Target, UDP-glucose 4-epimerase from Streptosporangiales (possibly one domain of it): MLVLVTGAAGFIGSHLVDRLLADGHEVIGVDDLSSGRNVPAGADFHRLDVCDPGLVELAARRRPEVVCHLAAQVSVRSSVADPRHDARVNVLGTVNVLEAARVAGSRKVVFASSCAVYGVPDKLPVPPDAELRPASPYASSKVAGEIYLQTYRALHGLDFTTLVLANVYGPRQVPEGEAGVVSIFTDGLLHGTPTKVYGDGGNTRDYVYVLDVVEAFALACGERGGGCRLNVGTGVQTTDRELHTLVAEAAGAPDRPGAAPARLGDLRAMAVDPVPTAEVLDWRPRTALREGLAATVEWARGR

Starting design, a 70-residue minibinder: GKIYLSDYDFDSFDDAVDFAADNVSKDDAAIVRFLVGQGKVKDEEQLQVLMDAIQSPNGMLDYLLNMLFN

Folding the sequences together gives this model.
């Protein structure tokens, strides 16, 4: 089928393009290259802002069957500093992508959401029907995007699957842009730059390997998951202290993070319940954290 | 160099916050005030942790924010 991928040069998006091409699909890649650096060789790539009217024109001409919408402003820092820009990219950009899909007659949009939408949850692992408690402009703009997907399904019959991503890690994640903690620890441990673990190191996240995430997107391009909001994670809480140990092991570096600074505020514990996603998409996280970190560190060495 | 809040005598936490915000970029000042307003930074010790992250070059502020919100 013909699939349009926004954010095609980004961390997750570039792996998704590779997977869709390997599965025999034709891919239209869209990215403004503001942070993306992995321009796919085998896709029909277009340098476009998701807010650009040219996206609608491209979609009308090419008529993709499915749109995978991954382009976003992803920095909490940037969303606080410039919430209007965050809303422009994440809210208006999502509406423009939905308009492009509608005009193209696309069957479905697969949307990248974030576990940030859950805020500080009452229960762990967080079920996909948990109350949304956005606590940053970034989380708010992602929730707004999810609401527009529901509206377009009701008004136009444009189907969707929302994939709520846990903390995604893997090859092509860099510390300078999408500053994931795995990439920060990997870079520091490989290059001898000091690393830190905040507080007692007990803050937890759910780390899901990028190729497992990409599998969920590829499955959602099919007939399953219509009108569903689904978690993409492992359900496992990993502390920052444990993570540092595992990355140091993979890097062959000393497991000696710098002095623990004072603990800030309410540290988040986060893991999302993937069981409904397994039931709906026949998807499961296949990559053990130790294995995924080994692959990530090996990629970082060769970079 | 780097700013250490312990080098100064502040009459109140609010004065320390104003000092921190005045000595960083406008964008980072917004981060300082956001975290204080959210209750994530409640005292001078926590404010110094934030200032250290702001003054570090290697994505440490983004790591800190991801720890709090992602």
């Amino acid at each position: 089928m013909l699939v349009l991928v926004t954010g095609a040069a980004g961390f997750i998006g570039s792996h998704l393009v590779d997977r869709l091409l390997a599965d025999g699909h034709e891919v239209i890649g869209v990215d403004d290259l503001s942070s993306g650096r992995n321009v796919p060789a085998g896709a029909d790539f277009h340098r476009l802002d998701v807010c650009d009217p040219g996206l609608v024109e491209l979609a009308a001409r090419r008529r993709p069957e499915v749109v995978c919408h991954l382009a976003a402003q992803v920095s909490v820092r940037s969303s606080v500093a410039d919430p209007r820009h965050d809303a422009r990219v994440n809210v208006l950009g999502t509406v423009n992508v939905l308009e492009a899909a509608r005009v193209a007659g696309s069957r479905k949009v697969v949307f990248a959401s974030s576990c940030a939408v859950y805020g500080v949850p009452d229960k762990l692992p967080v079920p996909p029907d948990a109350e949304l408690r956005p606590a940053s402009p970034y989380a708010s703009s992602k929730v707004a995007g999810e609401i527009y997907l529901q509206t377009y399904r009701a008004l136009h019959g444009l189907d969707f699957t929302t994939l709520v991503l846990a903390n995604v890690y893997g090859p092509r994640q860099v510390p300078e842009g999408e500053a994931g903690v795995v990439s920060i620890f990997t870079d520091g441990l490989l290059h001898g730059t000091p690393t830190k673990v905040y507080g007692d190191g007990g803050n937890t996240r759910d780390y899901v390997y990028v190729l497992d995430v990409v599998e969920a997107f590829a499955l959602a391009c099919g007939e399953r998951g219509g009108g569903c909001r689904l978690n993409v994670g492992t359900g496992v809480q990993t502390t920052d202290r444990e993570l540092h140990t595992l990355v140091a092991e993979a890097a062959g570096a000393p497991d000696r993070p710098g002095a623990a600074p004072a603990r800030l505020g309410d540290l988040r514990a986060m893991a999302v319940d993937p069981v409904p996603t397994a039931e709906v998409l026949d998807w499961r996280p296949r990559t053990a954290l130790r294995e995924g970190l080994a692959a990530t560190v090996e990629w970082a060495r060769g970079r | 160099g780097k700013i250490y809040l312990s080098d100064y005598d502040f009459d109140s936490f609010d004065d320390a916050v104003d000092f921190a915000a005045d000595n960083v970029s406008k964008d980072d000042a917004a981060i300082v005030r956001f975290l204080v307003g959210q209750g994530k930074v409640k005292d001078e010790e926590q404010l110094q942790v934030l200032m250290d992250a702001i003054q570090s070059p290697n994505g440490m502020l983004d790591y800190l924010l991801n720890m709090l919100f992602n």

The site on the target includes a helical patch carrying V76, R77 and V80, a largely hydrophobic surface formed by V181, I184, F185 and Y198, and the loop from P261 to D266. The charged residues K196, R205, D240 and R268 also belong to it. The binder meets this site mainly through its second, third and fourth helices. Below, positions up to 70 are the binder's, and all higher numbers are the target's.

All structures and effects on binding described here come from computation, not experiment. Each variant is made from, and compared with, the reference: the best design so far, initially the starting one.

What happens when L61Q and D62V are made together in helix 4?

Prediction: The pair is expected to hurt binding severely. In the reference, L61 packs against the target's R77, while D62 forms a salt bridge with that arginine and touches A179. The variant makes one neighbor polar and strips the charge from the other, and no reliable binding pose emerges. Either change could be responsible.

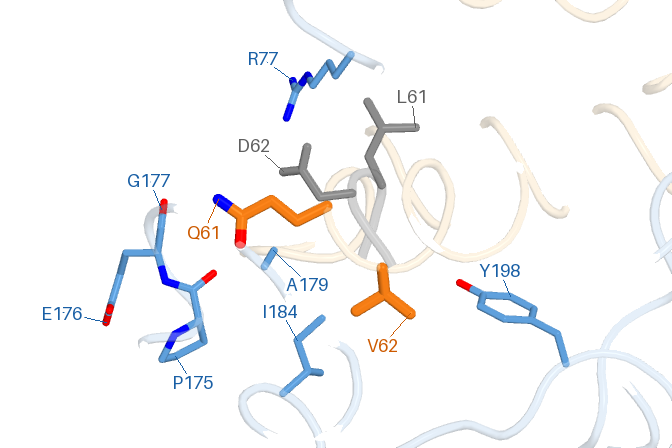
L61Q and D62V near the target's R77 and A179, overlaid on the reference pose, with old side chains gray, new ones orange and target residues blue. The close-ups each come from a single predicted structure, whose polar contacts are dashed; some don't hold up in repeat predictions, and the text doesn't count them.

How does the design respond to Y63Q with M67R, also in helix 4?

Prediction: This variant ranks lower. Y63 lies against the target's V181, I184, F185 and Y198 and hydrogen-bonds to D240, whereas glutamine retains only I184. R67 gains a salt bridge to D240 and a backbone hydrogen bond with L267, but gives up methionine's packing on Y198 and N203 and brings a positive charge close to R205. The binder's K40, E45 and Q46 also lose contacts with the target's loop. Lost packing and repulsion plausibly outweigh the gains, though the substitutions cannot be judged separately.

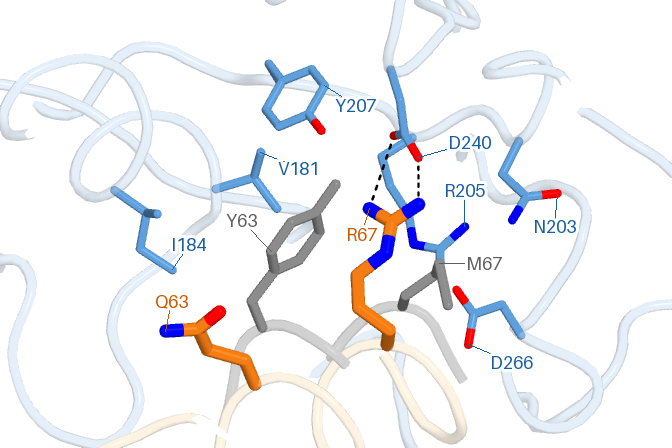
Y63Q and M67R beside the target's V181, I184, R205 and D240.

What does L65F do in helix 4?

Prediction: It is computed to be unfavorable. Leucine rests on the target's V76 and R77, and phenylalanine extends that contact to V80. The binder's D62 picks up a hydrogen bond to S75, but D28 loses its salt bridge with R77. The larger ring may disturb the arrangement around the arginine, so touching more of the target need not be an advantage.

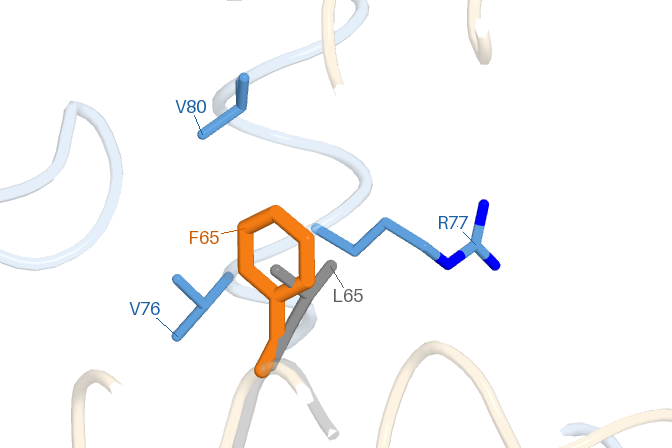
L65F with the target's V76, R77 and V80.

What follows from combining V49K in helix 3 with D62Q in helix 4?

Prediction: The combination is predicted to diminish binding sharply, and the binder can no longer be placed with confidence. V49 normally sits among the target's Y198, P261, A262 and L264, nonpolar surroundings that should suit a charged lysine poorly. D62Q also removes a charge that pairs with R77, so the loss cannot be pinned on V49K.

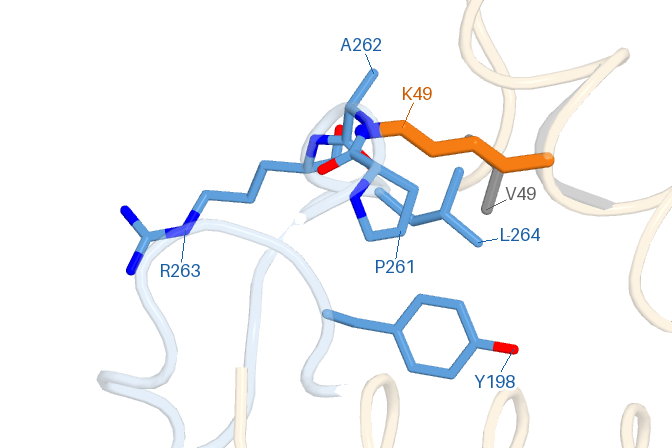
V49K, overlaid on the reference pose, among the target's Y198, P261, A262 and L264.

How do D28E in helix 2 and L61D in helix 4 fare together?

Prediction: The variant ranks far lower and has no dependable pose. Both original residues contact the target's R77, D28 through a salt bridge and L61 through packing. Glutamate keeps the charge but lengthens the reach, while D61 replaces a hydrophobic side chain with another acid. Adding negative charge near an arginine is apparently not enough; spacing or nonpolar contact may matter too.

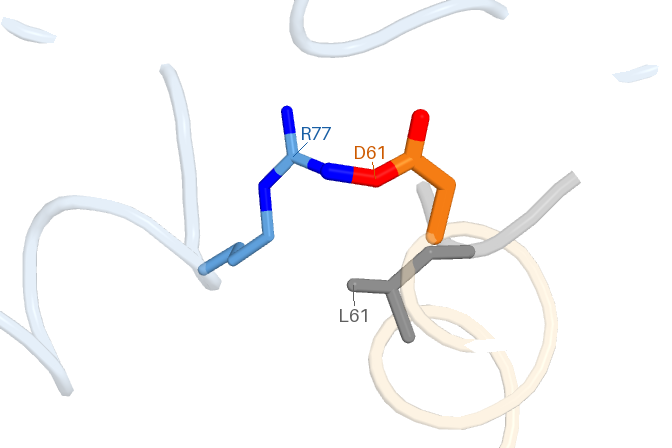
L61D next to the target's R77.

What is the effect of D62G with M67L, both in helix 4?

Prediction: Together they are computed to be highly unfavorable, leaving the pose uncertain. Glycine removes the side chain that pairs with the target's R77 and tends to loosen a helix. Leucine stays hydrophobic, but its branched shape may fit Y198 and N203 differently from flexible methionine. Their individual effects are unresolved.

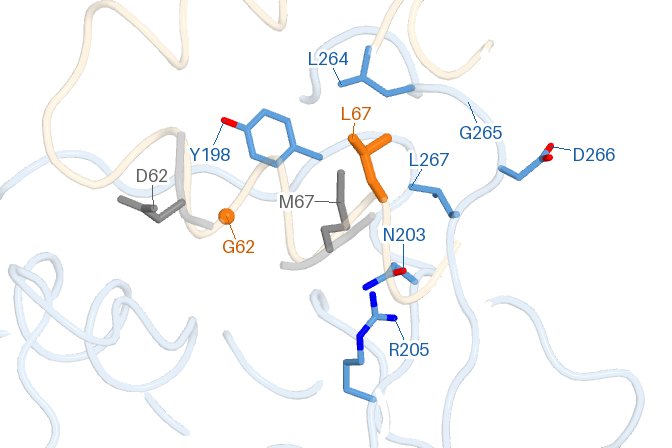
D62G and M67L, overlaid on the reference pose, with target residues including Y198, N203 and R205.

What comes of I31L in helix 2?

Prediction: The ranking is essentially unchanged, and the reference stays. Isoleucine contacts the target's R77 and V80, while leucine keeps only V80, suggesting some latitude in shape here. The salt bridge between the binder's D62 and R77 also disappears from this model, without an evident cost.

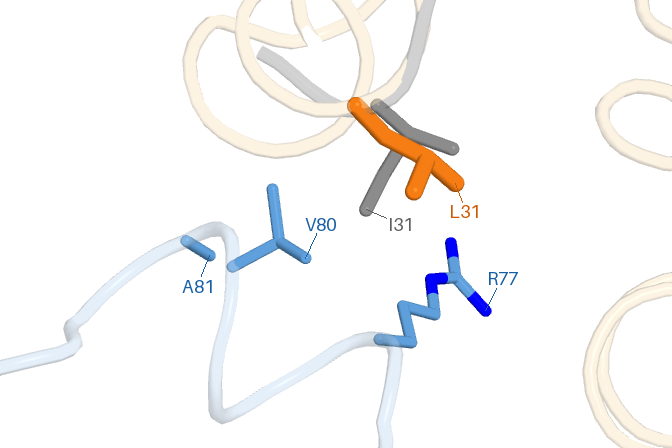
I31L facing the target's R77, V80 and A81.

What does D62Q do on its own?

Prediction: It is expected to hurt binding greatly, with no convincing pose remaining. Glutamine can hydrogen-bond, but it is longer than aspartate and has no charge to offer the target's R77. This substitution alone could account for the earlier result with V49K. Since I31L tolerates losing the salt bridge, the aspartate may contribute something beyond that pairing, such as its compact shape or overall charge.

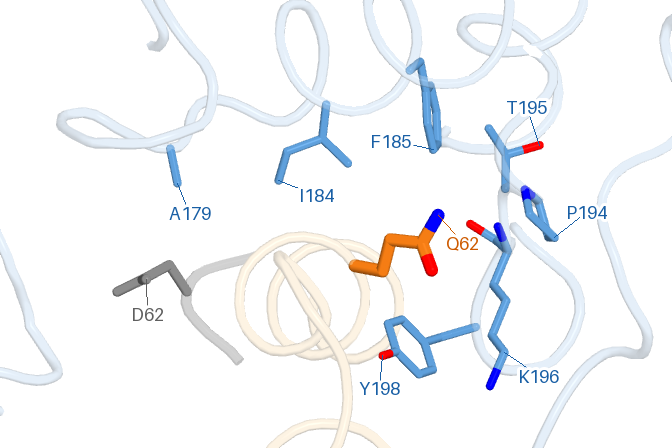
D62Q, overlaid on the reference pose, with target residues including A179, I184 and Y198.

How does D43N, in the loop before helix 3, affect the design?

Prediction: It is predicted to boost binding, and this variant becomes the reference. Neither aspartate nor asparagine makes a lasting contact with the target. Elsewhere, the binder's F34 gains packing on S136, and F69 loses a backbone hydrogen bond to R268. Removing the charge may act indirectly, but the contacts do not explain the gain.

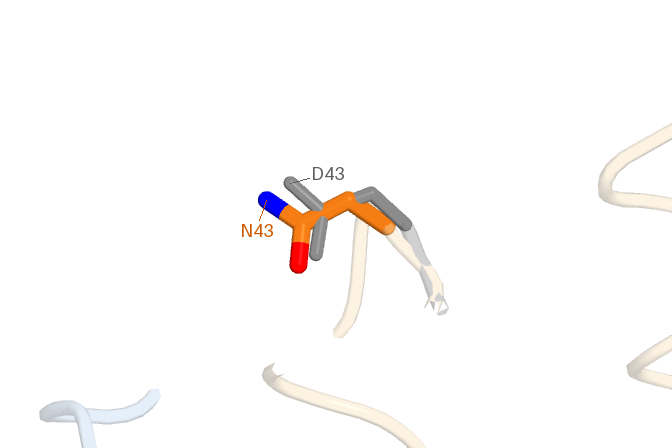
D43N, with no target residue near enough to be drawn.

With D43N in place, what does F34N do in helix 2?

Prediction: The variant ranks much lower, and its placement becomes unreliable. In the reference, the F34 ring lies against the target's V80 and S136. Small, polar asparagine offers far less nonpolar surface, so the likely cost is lost packing, perhaps within the binder as well.

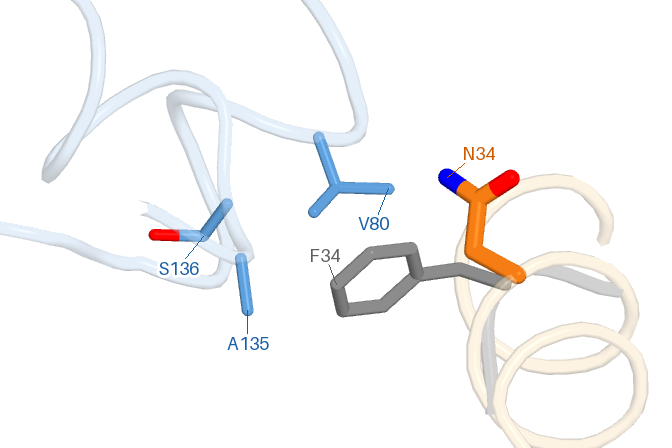
F34N, overlaid on the reference pose, near the target's V80, A135 and S136.

What happens with D28S in helix 2?

Prediction: A steep drop in binding is expected, and no trustworthy pose is found. Serine is shorter than aspartate and uncharged, so it cannot keep the salt bridge to the target's R77. This single substitution supports an important role for D28, consistent with the loss of the same bridge in L65F.

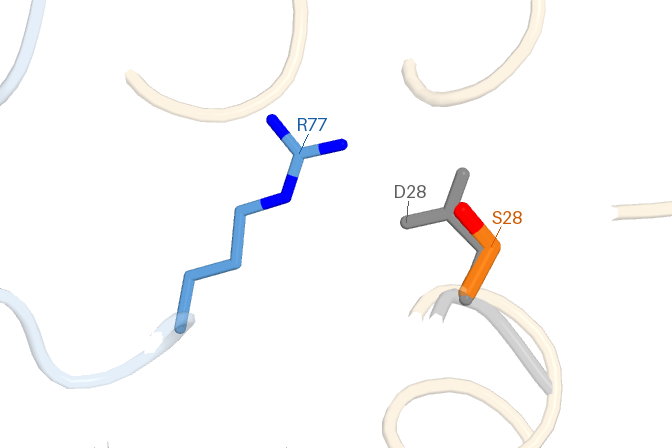
D28S, overlaid on the reference pose, opposite the target's R77.

How does the binder take D62T in helix 4?

Prediction: Threonine is computed to be very unfavorable, leaving no well-defined pose. It is compact and polar, but lacks the charge with which D62 engages the target's R77, and its branching suits helices poorly. Every replacement tried here removes the acid, and all rank far lower, suggesting that polarity alone is insufficient.

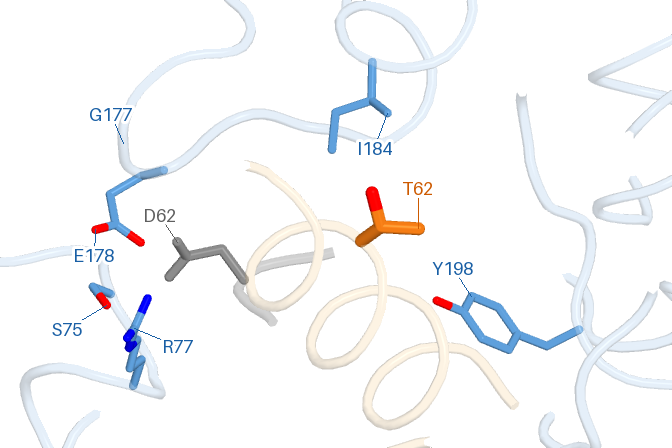
D62T, overlaid on the reference pose, with target residues including S75 and R77.

What results from F69L and N70V at the binder's C-terminus?

Prediction: The pair is predicted to diminish binding substantially. F69, at the end of helix 4, packs against the target's V76 and A135, whereas leucine only grazes A135 and R268. N70 brushes a partly polar area including N167, R205 and R268, while valine settles on V76. The binder's L65 loses V76 and K40 loses packing on G265, although Y63 gains packing on D240. The tail may be seated less well, but neither substitution can be singled out.

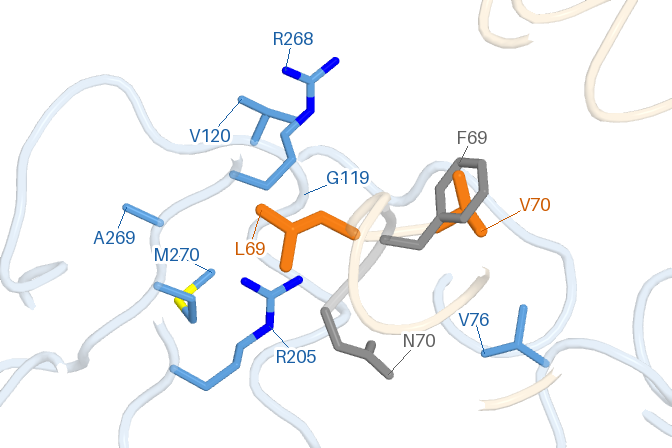
F69L and N70V near the target's V76, R205 and R268, with the old binder overlaid on the new pose.

What does M67Y change in helix 4?

Prediction: It is expected to hurt binding. Tyrosine keeps contact with the target's N203, packs on R205 and D240, and hydrogen-bonds to D240. However, methionine's packing on Y198 and the backbone hydrogen bond to R205 are gone, and S136 now touches the binder's F69 instead of F34. As with M67R, reaching D240 comes with losing Y198, which appears to be a poor trade.

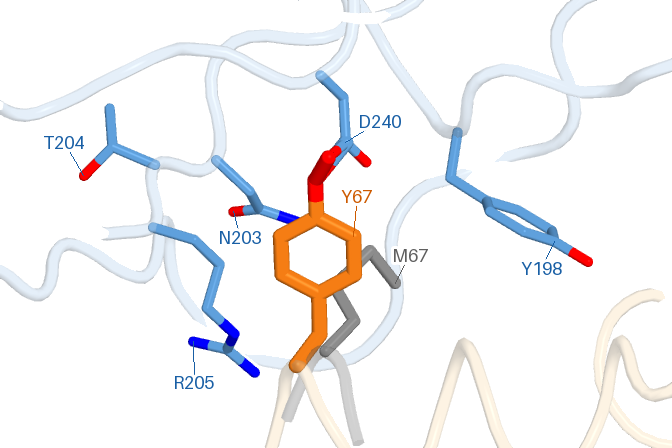
M67Y among the target's Y198, N203, R205 and D240.

What do I31V in helix 2 and M60D in helix 4 do together?

Prediction: The variant ranks higher and becomes the reference. V31 keeps the target's V80 and lets go of R77, much as leucine does. M60 packs on K196 and Y198; aspartate gives up Y198 but stays against K196 and forms a salt bridge with it. The binder's Y63 also gains a hydrogen bond to the K196 backbone. The new charge pair is a plausible source of the gain, though neither substitution is tested alone.

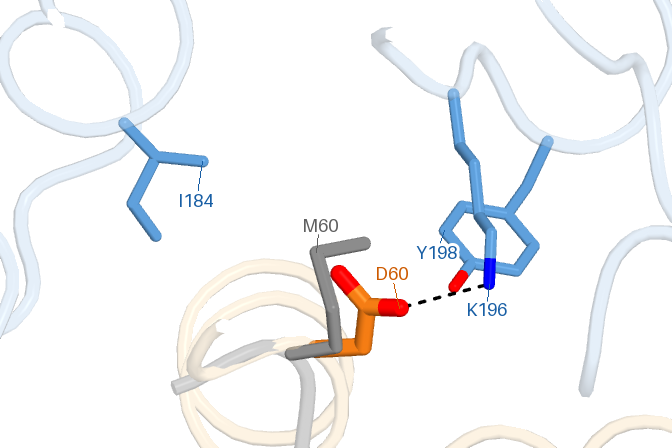
M60D beside the target's I184, K196 and Y198.

The best design overall carries I31V, D43N and M60D. It ranks far higher than the starting design, and its interface is predicted with confidence.

Final design: GKIYLSDYDFDSFDDAVDFAADNVSKDDAAVVRFLVGQGKVKNEEQLQVLMDAIQSPNGDLDYLLNMLFN

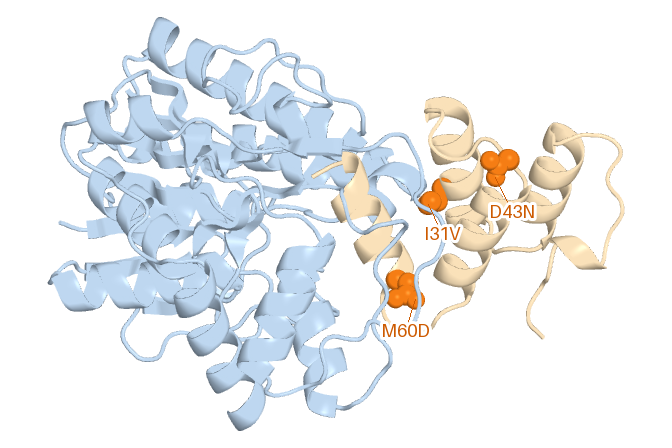
The final complex, with the target pale blue, the binder pale orange and the side chains changed from the start shown as orange spheres.

For this target, the predictions favor aspartates at binder positions 28 and 62 facing R77, and a large hydrophobic side chain, F34, against V80. Single substitutions support these most directly, along with leucine at 65, methionine at 67 and asparagine at 43, away from the interface. Position 31 accepts several aliphatic side chains.

With less certainty, since the evidence comes from paired changes, they favor an acid at 60 beside K196, aromatic Y63 on the surface around I184 and F185, nonpolar V49 and L61, and a tail ending in F69 and N70. The modelled interface also relies on V41, L64 and L68 gathering around the target's L264, although these are untested. The changes to avoid are neutralizing the acids at R77, making the hydrophobic contacts polar, and adding bulk at 65 or 67 merely to reach more of the target.